Minibinder mutations against an excinuclease ABC C subunit domain protein

The target is an excinuclease ABC C subunit domain protein from Cyanobacteriota.

Target sequence: MPESIQQEAQAIVDSLAFIPFQDCIALSKEFRELPMSAGIYAVKHRTLGILYIGKTRTLRDRFRSGHKALLWAFIEELKVTDIRIAFYQLDFIQWIQLSSELESLIIQAINPPYNVRIPARD

Starting binder sequence: MSEEERREWREETEDELDELANRLEELGLEIEESGDEEYVERLTAEFDEIVREARRLMIEFQNN

Predicted complex (target, then binder):
């Protein structure tokens, strides 16, 4: 496995972790602030940090269809306004060739609490 | 239950969990937006009821 993918995964970890909460995307009905591109995303809580890491072909559509990480957050009585989405866009080549391994490396590095409770969706 | 039945149940349950997640988000956003205390009280009651249903269903989903 090339060192470059491990370095890329670490860069994504840093990006998702260090984006300030106020700069992450707030929850909304249509998620119009999320792009239609592929990417790696984090469901973040204002004070608890990253709750869930996933990947999707279409960032906006992933959240518009409902998300079990959000459901777990609500079950745990976290406020809607305390949850936001951070993301890292992947181009088509990165999505096809790298996304699964990137996701796996990022989950291993961050170890988010909800990933063990929620099986990965596509 | 058969493996096919379990697989179908899991798919249907995932869809139901996604719908519950969407409904809770909608309620939470409306609760934060509204200044009508009686309306907010009704929405909060619905929110709490759905949380109880979602918790039960999620636990069942994790056990199967």
């Amino acid at each position: 496995m090339p060192e470059s993918i491990q370095q890329e995964a670490q860069a994504i970890v840093d990006s998702l972790a260090f984006i300030p909460f106020q700069d992450c995307i707030a929850l909304s009905k249509e998620f119009r602030e999320l792009p239609m591109s592929a990417g790696i995303y984090a469901v973040k809580h204002r004070t608890l940090g990253i709750l869930y890491i996933g990947k999707t072909r279409t960032l906006r559509d992933r959240f518009r269809s409902g998300h079990k990480a959000l459901l777990w957050a609500f079950i745990e009585e976290l406020k809607v306004t305390d949850i936001r989405i951070a993301f890292y866009q992947l181009d088509f080549i990165q999505w096809i060739q790298l996304s699964s391994e990137l996701e796996s490396l990022i989950i291993q590095a961050i170890n988010p609490p909800y990933n063990v409770r929620i099986p990965a969706r596509d | 239950m058969s493996e096919e039945e379990r697989r179908e149940w899991r798919e249907e349950t995932e869809d139901e969990l996604d719908e519950l997640a969407n409904r809770l988000e909608e309620l939470g956003l409306e609760i934060e937006e509204s200044g009508d205390e009686e309306y907010v009280e009704r929405l909060t009651a619905e929110f709490d009821e759905i949380v109880r249903e979602a918790r039960r269903l999620m636990i069942e989903f994790q056990n199967n």

All structures and binding effects here come from computation, not from experiment.

Trial 1 is E30D, in the binder's first helix, where Glu30 only grazes target Lys29. Introduced into this binder, E30D is a large improvement for predicted binding. Asp30 forms a salt bridge with target Lys29, and binder Glu26 now rests against the same lysine. The shorter side chain may place its carboxylate better, at least in this version of the interface. The variant becomes the parent sequence.

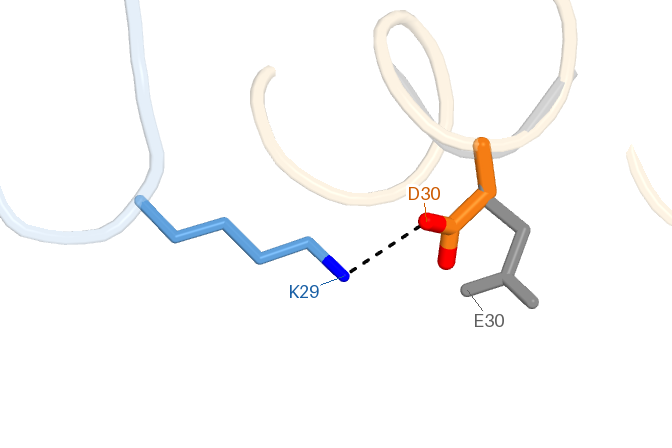
E30D beside target Lys29, with the old side chain in gray, the new one in orange and the target residue in blue. Dashes in these pictures mark polar contacts in a single prediction; the description keeps to bonds found in a majority of the models.

Trial 2 is E38A, in the second helix, where Glu38 has no lasting contact with the target. Of the parent sequence and the variant, neither is predicted to be the better binder. Ala38 does not engage the target either, which probably explains the indifference. The parent sequence stays.

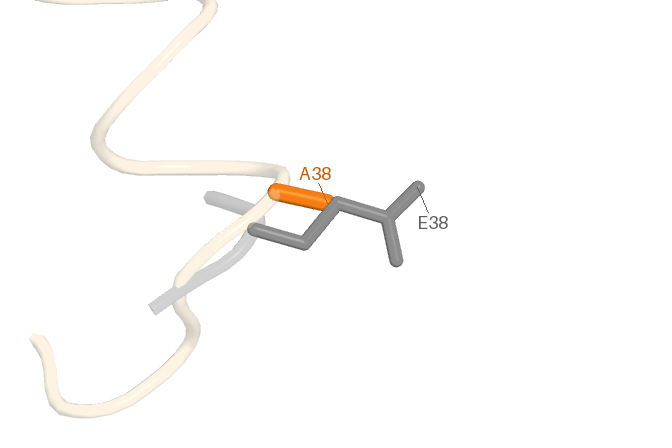
E38A, with no target residue near enough to draw.

Trial 3 is L29K. Binder Leu29, in the first helix, lies against target loop residues Leu27, Ser28 and Val80. The predicted interface for L29K is far worse than that of the parent sequence. The variant cannot be placed reliably on the target, so there are no new contacts to read. A likely cause is the cost of putting a charged amine against a largely nonpolar patch. Leu29 is kept.

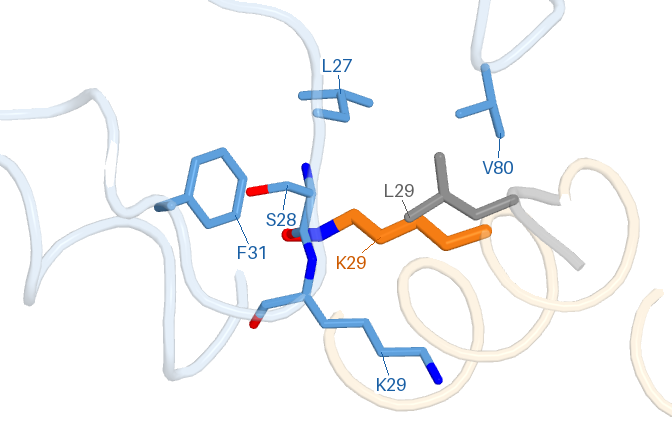
L29K with target Leu27, Ser28, Lys29, Phe31 and Val80.

Trial 4 combines L29F and D30Y, replacing that same leucine and the aspartate paired with target Lys29. With both mutations, the binder is expected to hold the target far less firmly. No dependable bound arrangement emerges. Two aromatic rings may crowd the target's loops, and tyrosine cannot supply the negative charge, but the two effects cannot be separated here. Neither mutation is kept.

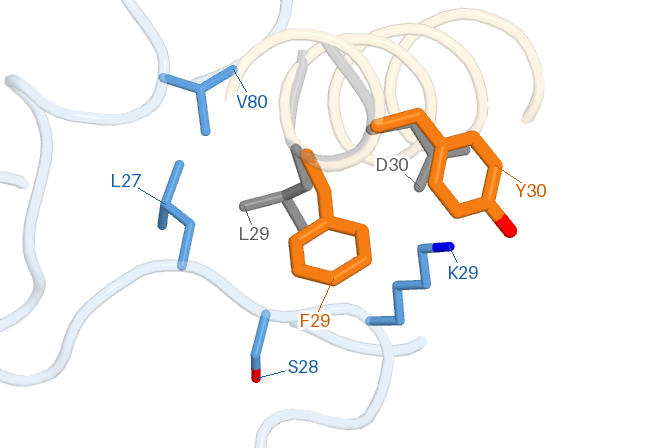
L29F and D30Y laid onto the parent's pose, with target Leu27, Ser28, Lys29 and Val80.

Trial 5 is E32Y, late in the first helix, where Glu32 leans on target Thr81. The variant behaves in the prediction as a binder equivalent to the parent sequence. Tyr32 touches the same threonine, which suggests that this contact needs no charge and gains little from a ring. Glu32 stays.

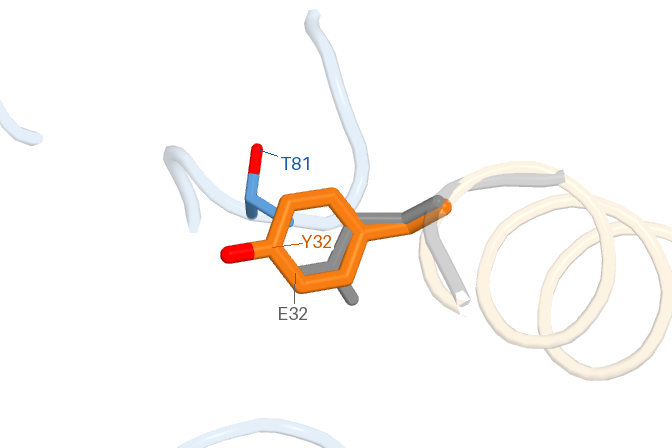
E32Y beside target Thr81.

Trial 6 pairs F47S with R55F in the second helix. Binder Phe47 meets target Phe74, and binder Arg55 lies against target Ile75. Introduced together, these mutations are a large setback for predicted binding, and the variant has no trustworthy placement on the target. Serine gives up an aromatic contact, while phenylalanine puts a rigid ring in place of a flexible, charged chain. Either could be responsible, and both are dropped.

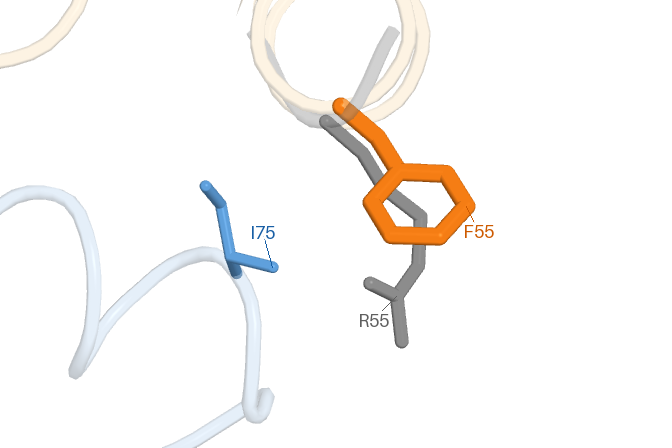
R55F from the double variant, laid onto the parent's pose beside target Ile75.

Trial 7 is A54I. Binder Ala54, in the second helix, sits against target Leu71 and Ile75. Of the two sequences, the parent is by far the better predicted binder. How the variant would bind is left unresolved. Isoleucine suits these hydrophobic neighbors chemically, so the likely trouble is size: where a methyl group already reaches the target helix, a branched side chain may push the two proteins apart. Ala54 is kept.

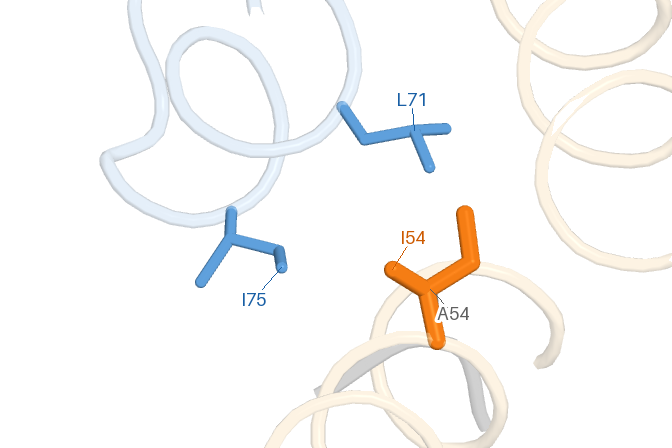
A54I with target Leu71 and Ile75.

Trial 8 is E25Y. Binder Glu25, in the first helix, contacts target Leu27, Phe31 and Phe74 and hydrogen bonds to the backbone of target Ser28. The modelled interface for E25Y is much worse than that of the parent sequence. Tyr25 touches target Ser28, Phe31 and Phe74, but loses Leu27 and the hydrogen bond. Farther away, binder Asn22 loses its hydrogen bonds to the backbone of target Arg64 and Gly66, and binder Leu17 leaves target Lys68, although binder Gln62 picks up target Trp72. Such widespread changes suggest that the ring is too bulky and shifts the helix. The mutation is dropped.

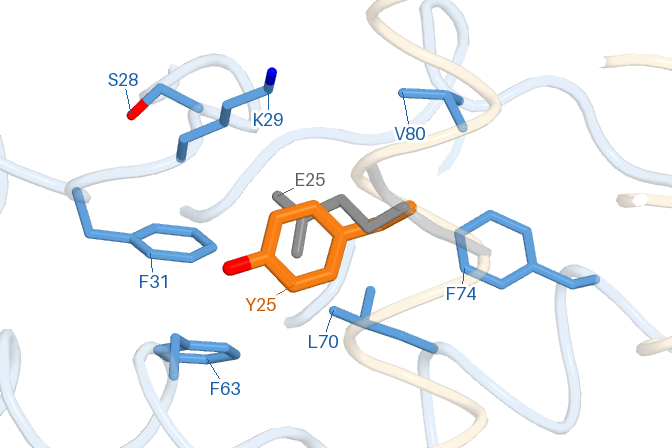
E25Y among target Ser28, Lys29, Phe31, Phe63, Leu70, Phe74 and Val80.

Trial 9 is R55F alone, replacing the arginine that rests on target Ile75. With R55F, the binder is predicted to hold the target far less firmly, and no reliable complex is found. This mutation is therefore enough to cause a loss like that in trial 6, leaving the effect of F47S unknown. The site may need a flexible chain, a positive charge or both, even though its partner is hydrophobic. The parent sequence stays.

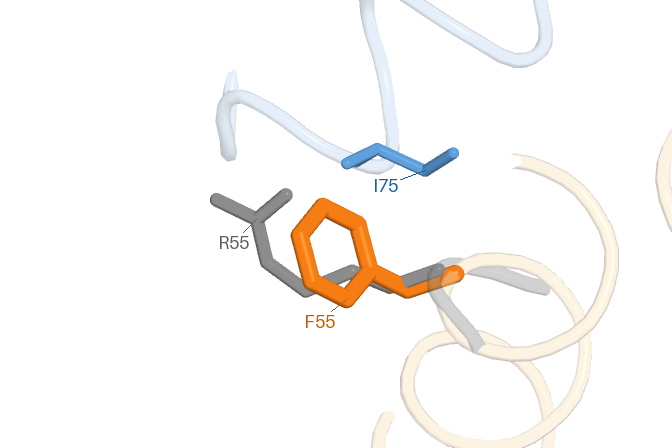
R55F laid onto the parent's pose beside target Ile75.

Trial 10 combines E25V and R55K. Binder Glu25 sits among target Leu27, Ser28, Phe31 and Phe74, and binder Arg55 is against target Ile75. The variant behaves as an improved binder in the prediction. Val25 contacts target Leu27 and Phe74, and Lys55 keeps the contact with Ile75. The gain comes despite losing target Phe31 and the hydrogen bonds from binder positions 22, 25 and 62 to the backbone of target Gly66, Ser28 and Arg117, respectively. Valine plausibly fits the nonpolar patch without burying a charge, while lysine preserves arginine's charge and flexibility, but neither can be credited alone. Both enter the parent sequence.

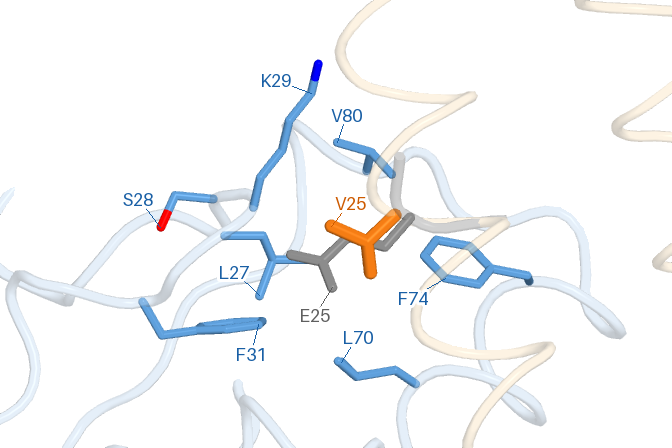
E25V among target Leu27, Ser28, Lys29, Phe31, Leu70, Phe74 and Val80.

Trial 11 is E32D, shortening the glutamate that touches target Thr81. Introduced into this binder, E32D is a neutral change for predicted binding. Asp32 still reaches the threonine. With glutamate, tyrosine and aspartate all faring alike, the position appears permissive. Glu32 stays.

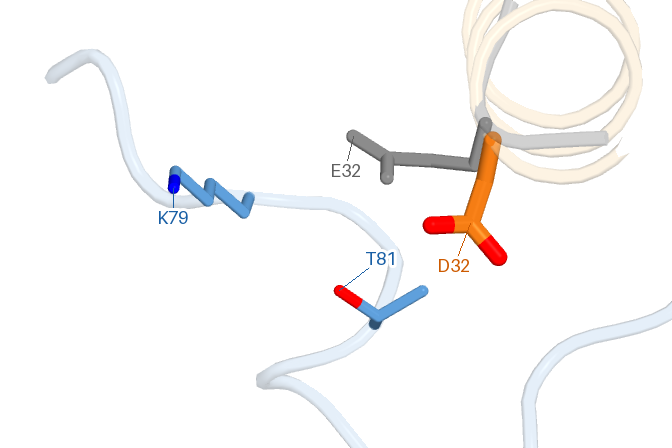
E32D with target Lys79 and Thr81.

Trial 12 is E60A, near the end of the second helix, where Glu60 makes no consistent target contact. Between the parent sequence and the variant, the prediction favors neither. Ala60 also stays clear of the target, so this side chain probably contributes little to the interface. The mutation is not carried forward.

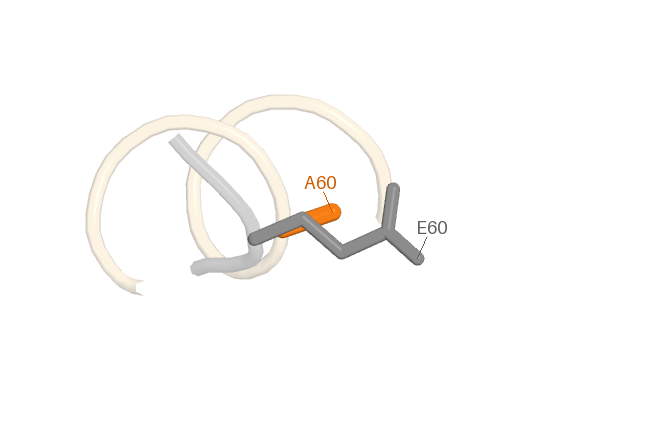
E60A, with no target residue close enough to show.

Trial 13 is D15Q, in the first helix, where Asp15 forms a salt bridge with target Arg121. The computed interface for D15Q is about equal to that of the parent sequence. Gln15 has no persistent partner, but binder Glu14 gains a salt bridge with target Lys68. The new pair may offset the lost one, or the original may be worth little, as is common for ion pairs exposed to water. Asp15 stays.

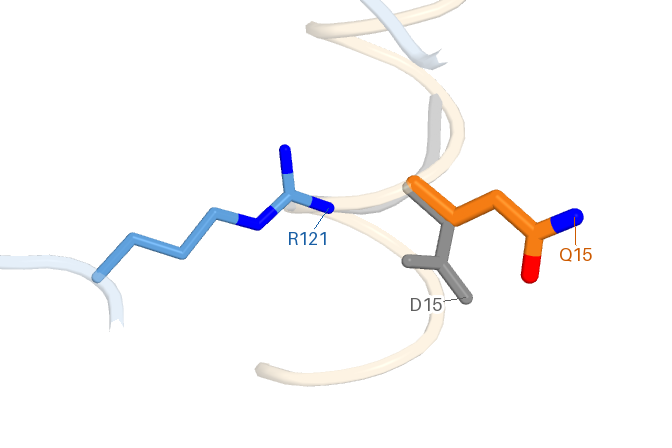
D15Q beside target Arg121.

Trial 14 is D30E, restoring the starting residue where Asp30 pairs with target Lys29. With D30E, the binder is expected to hold the target about as firmly as before. Glu30 loses the salt bridge and finds no regular contact in its place. The contacts do not explain why this exchange matters so much in trial 1 and so little here. Possibly the binder depends less on the bridge once Val25 and Lys55 are present. Asp30 is retained.

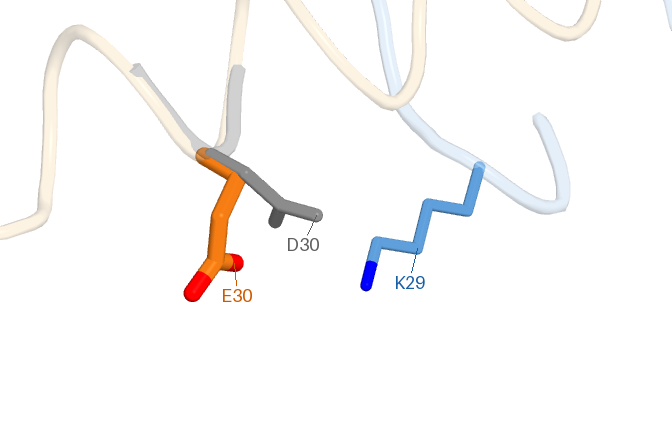
D30E beside target Lys29.

Trial 15 is E14S. Binder Glu14, in the first helix, lies against target Lys68 and forms a salt bridge with target Arg121. The variant is predicted to behave as an improved binder. Ser14 gives up that bridge but hydrogen bonds to Lys68 through both its backbone and its side chain. On the second helix, binder Phe61 gains contact with target Pro119, and binder Gln62 recovers its hydrogen bond to the backbone of target Arg117. A small polar residue may let this end of the binder settle closer. E14S joins the parent sequence.

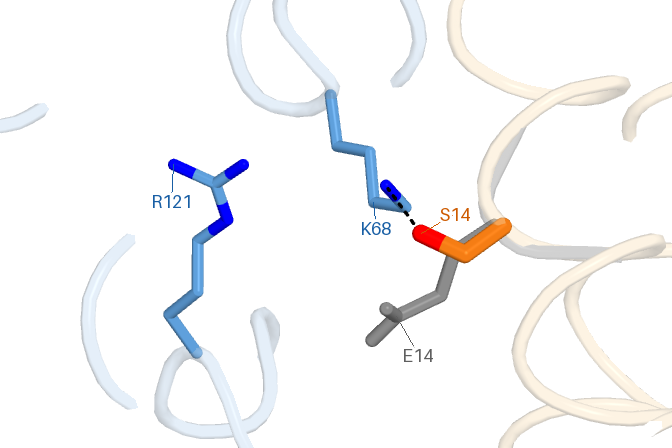
E14S with target Lys68 and Arg121.

Trial 16 combines L17G and D18E in the first helix. Binder Leu17 contacts target Lys68 and Leu71, while binder Asp18 touches target Gly66 and forms a salt bridge with Lys68. Of the two sequences, the better predicted binder is the parent. Gly17 hardly reaches Leu71, whereas Glu18 keeps the aspartate's contacts and adds a salt bridge with target Arg62. Binder Ala54 and Met58 gain contact with target Ile75, and binder Gln62 with target Trp72, but the backbone hydrogen bonds gained in trial 15 disappear. Lost leucine packing and glycine's poor helix propensity may outweigh the additions, though neither mutation is tested alone. Both are dropped.

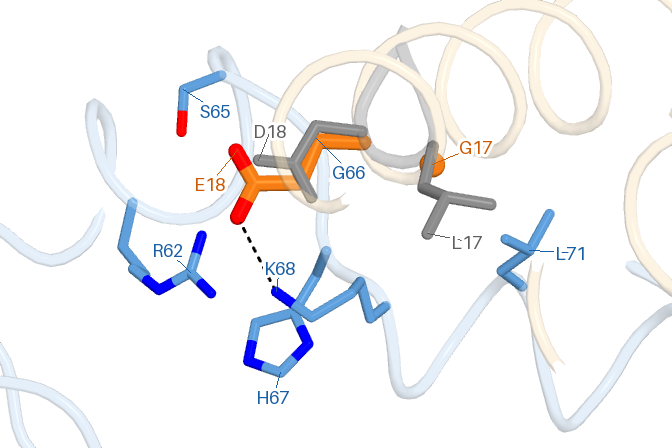
L17G and D18E with target Arg62, Ser65, Gly66, His67, Lys68 and Leu71.

Trial 17 is G28F, in the first helix, where Gly28 just brushes target Val80. The predicted interface for G28F is worse than that of the parent sequence. Phe28 contacts target Val80 and Thr81, but binder Leu29, Glu32 and Phe47 lose their respective contacts with target Val80, Thr81 and Phe74. The ring seems to make room for itself by displacing existing packing. Gly28 is kept.

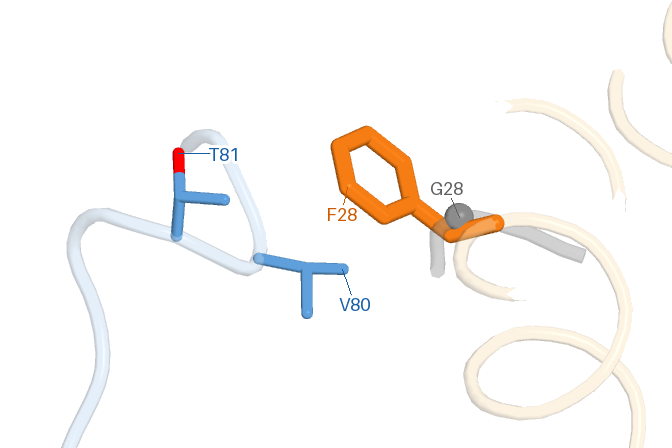
G28F with target Val80 and Thr81.

The best design overall is the one from trial 15, carrying E14S, E25V, E30D and R55K. It is predicted to bind far better than the starting design, and its interface is modelled with confidence.

Final binder sequence: MSEEERREWREETSDELDELANRLVELGLDIEESGDEEYVERLTAEFDEIVREAKRLMIEFQNN

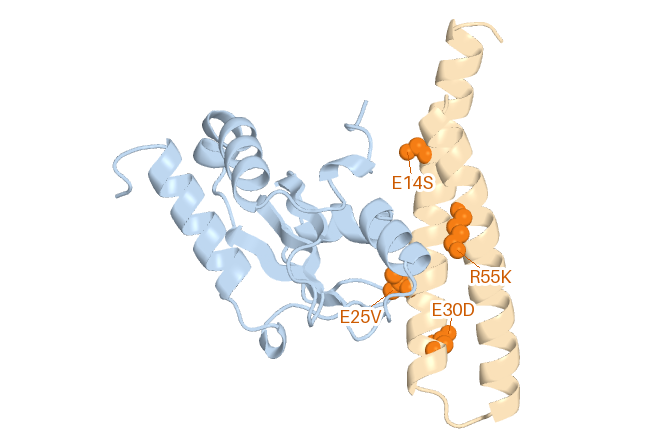
The final complex, with the target in pale blue, the binder in pale orange and the side chains that differ from the start as orange spheres.

For this target, the predictions favor closely fitted nonpolar side chains along the helix bearing Leu71, Trp72, Phe74 and Ile75, and against the neighboring loop residues Leu27 and Val80. The binder covers that surface with Leu17, Ala21, Leu24, Val25, Leu29, Phe47, Ala54 and Met58. Single mutations support leucine at binder position 29 and small residues at 28 and 54. Valine at 25 and a flexible, positive lysine at 55 are favored as a pair. Leu17 and Phe47 are changed only alongside other residues, and the case for Ala21, Leu24 and Met58 rests on modelled contacts alone.

Around that core, the predictions favor short polar partners for the target's lysines: binder Ser14 and Asp18 for target Lys68, and binder Asp30 for target Lys29, although the benefit of Asp30 depends on the surrounding sequence. Binder positions 15, 32, 38 and 60 tolerate the replacements tried. The changes to avoid are lysine at 29, aromatic rings at 25, 28 or 55, and a bulky branched residue at 54, along with the pairs L29F with D30Y and L17G with D18E. Even beside the target's hydrophobic residues, the predictions favor a side chain that fits the available space over one that simply offers more surface.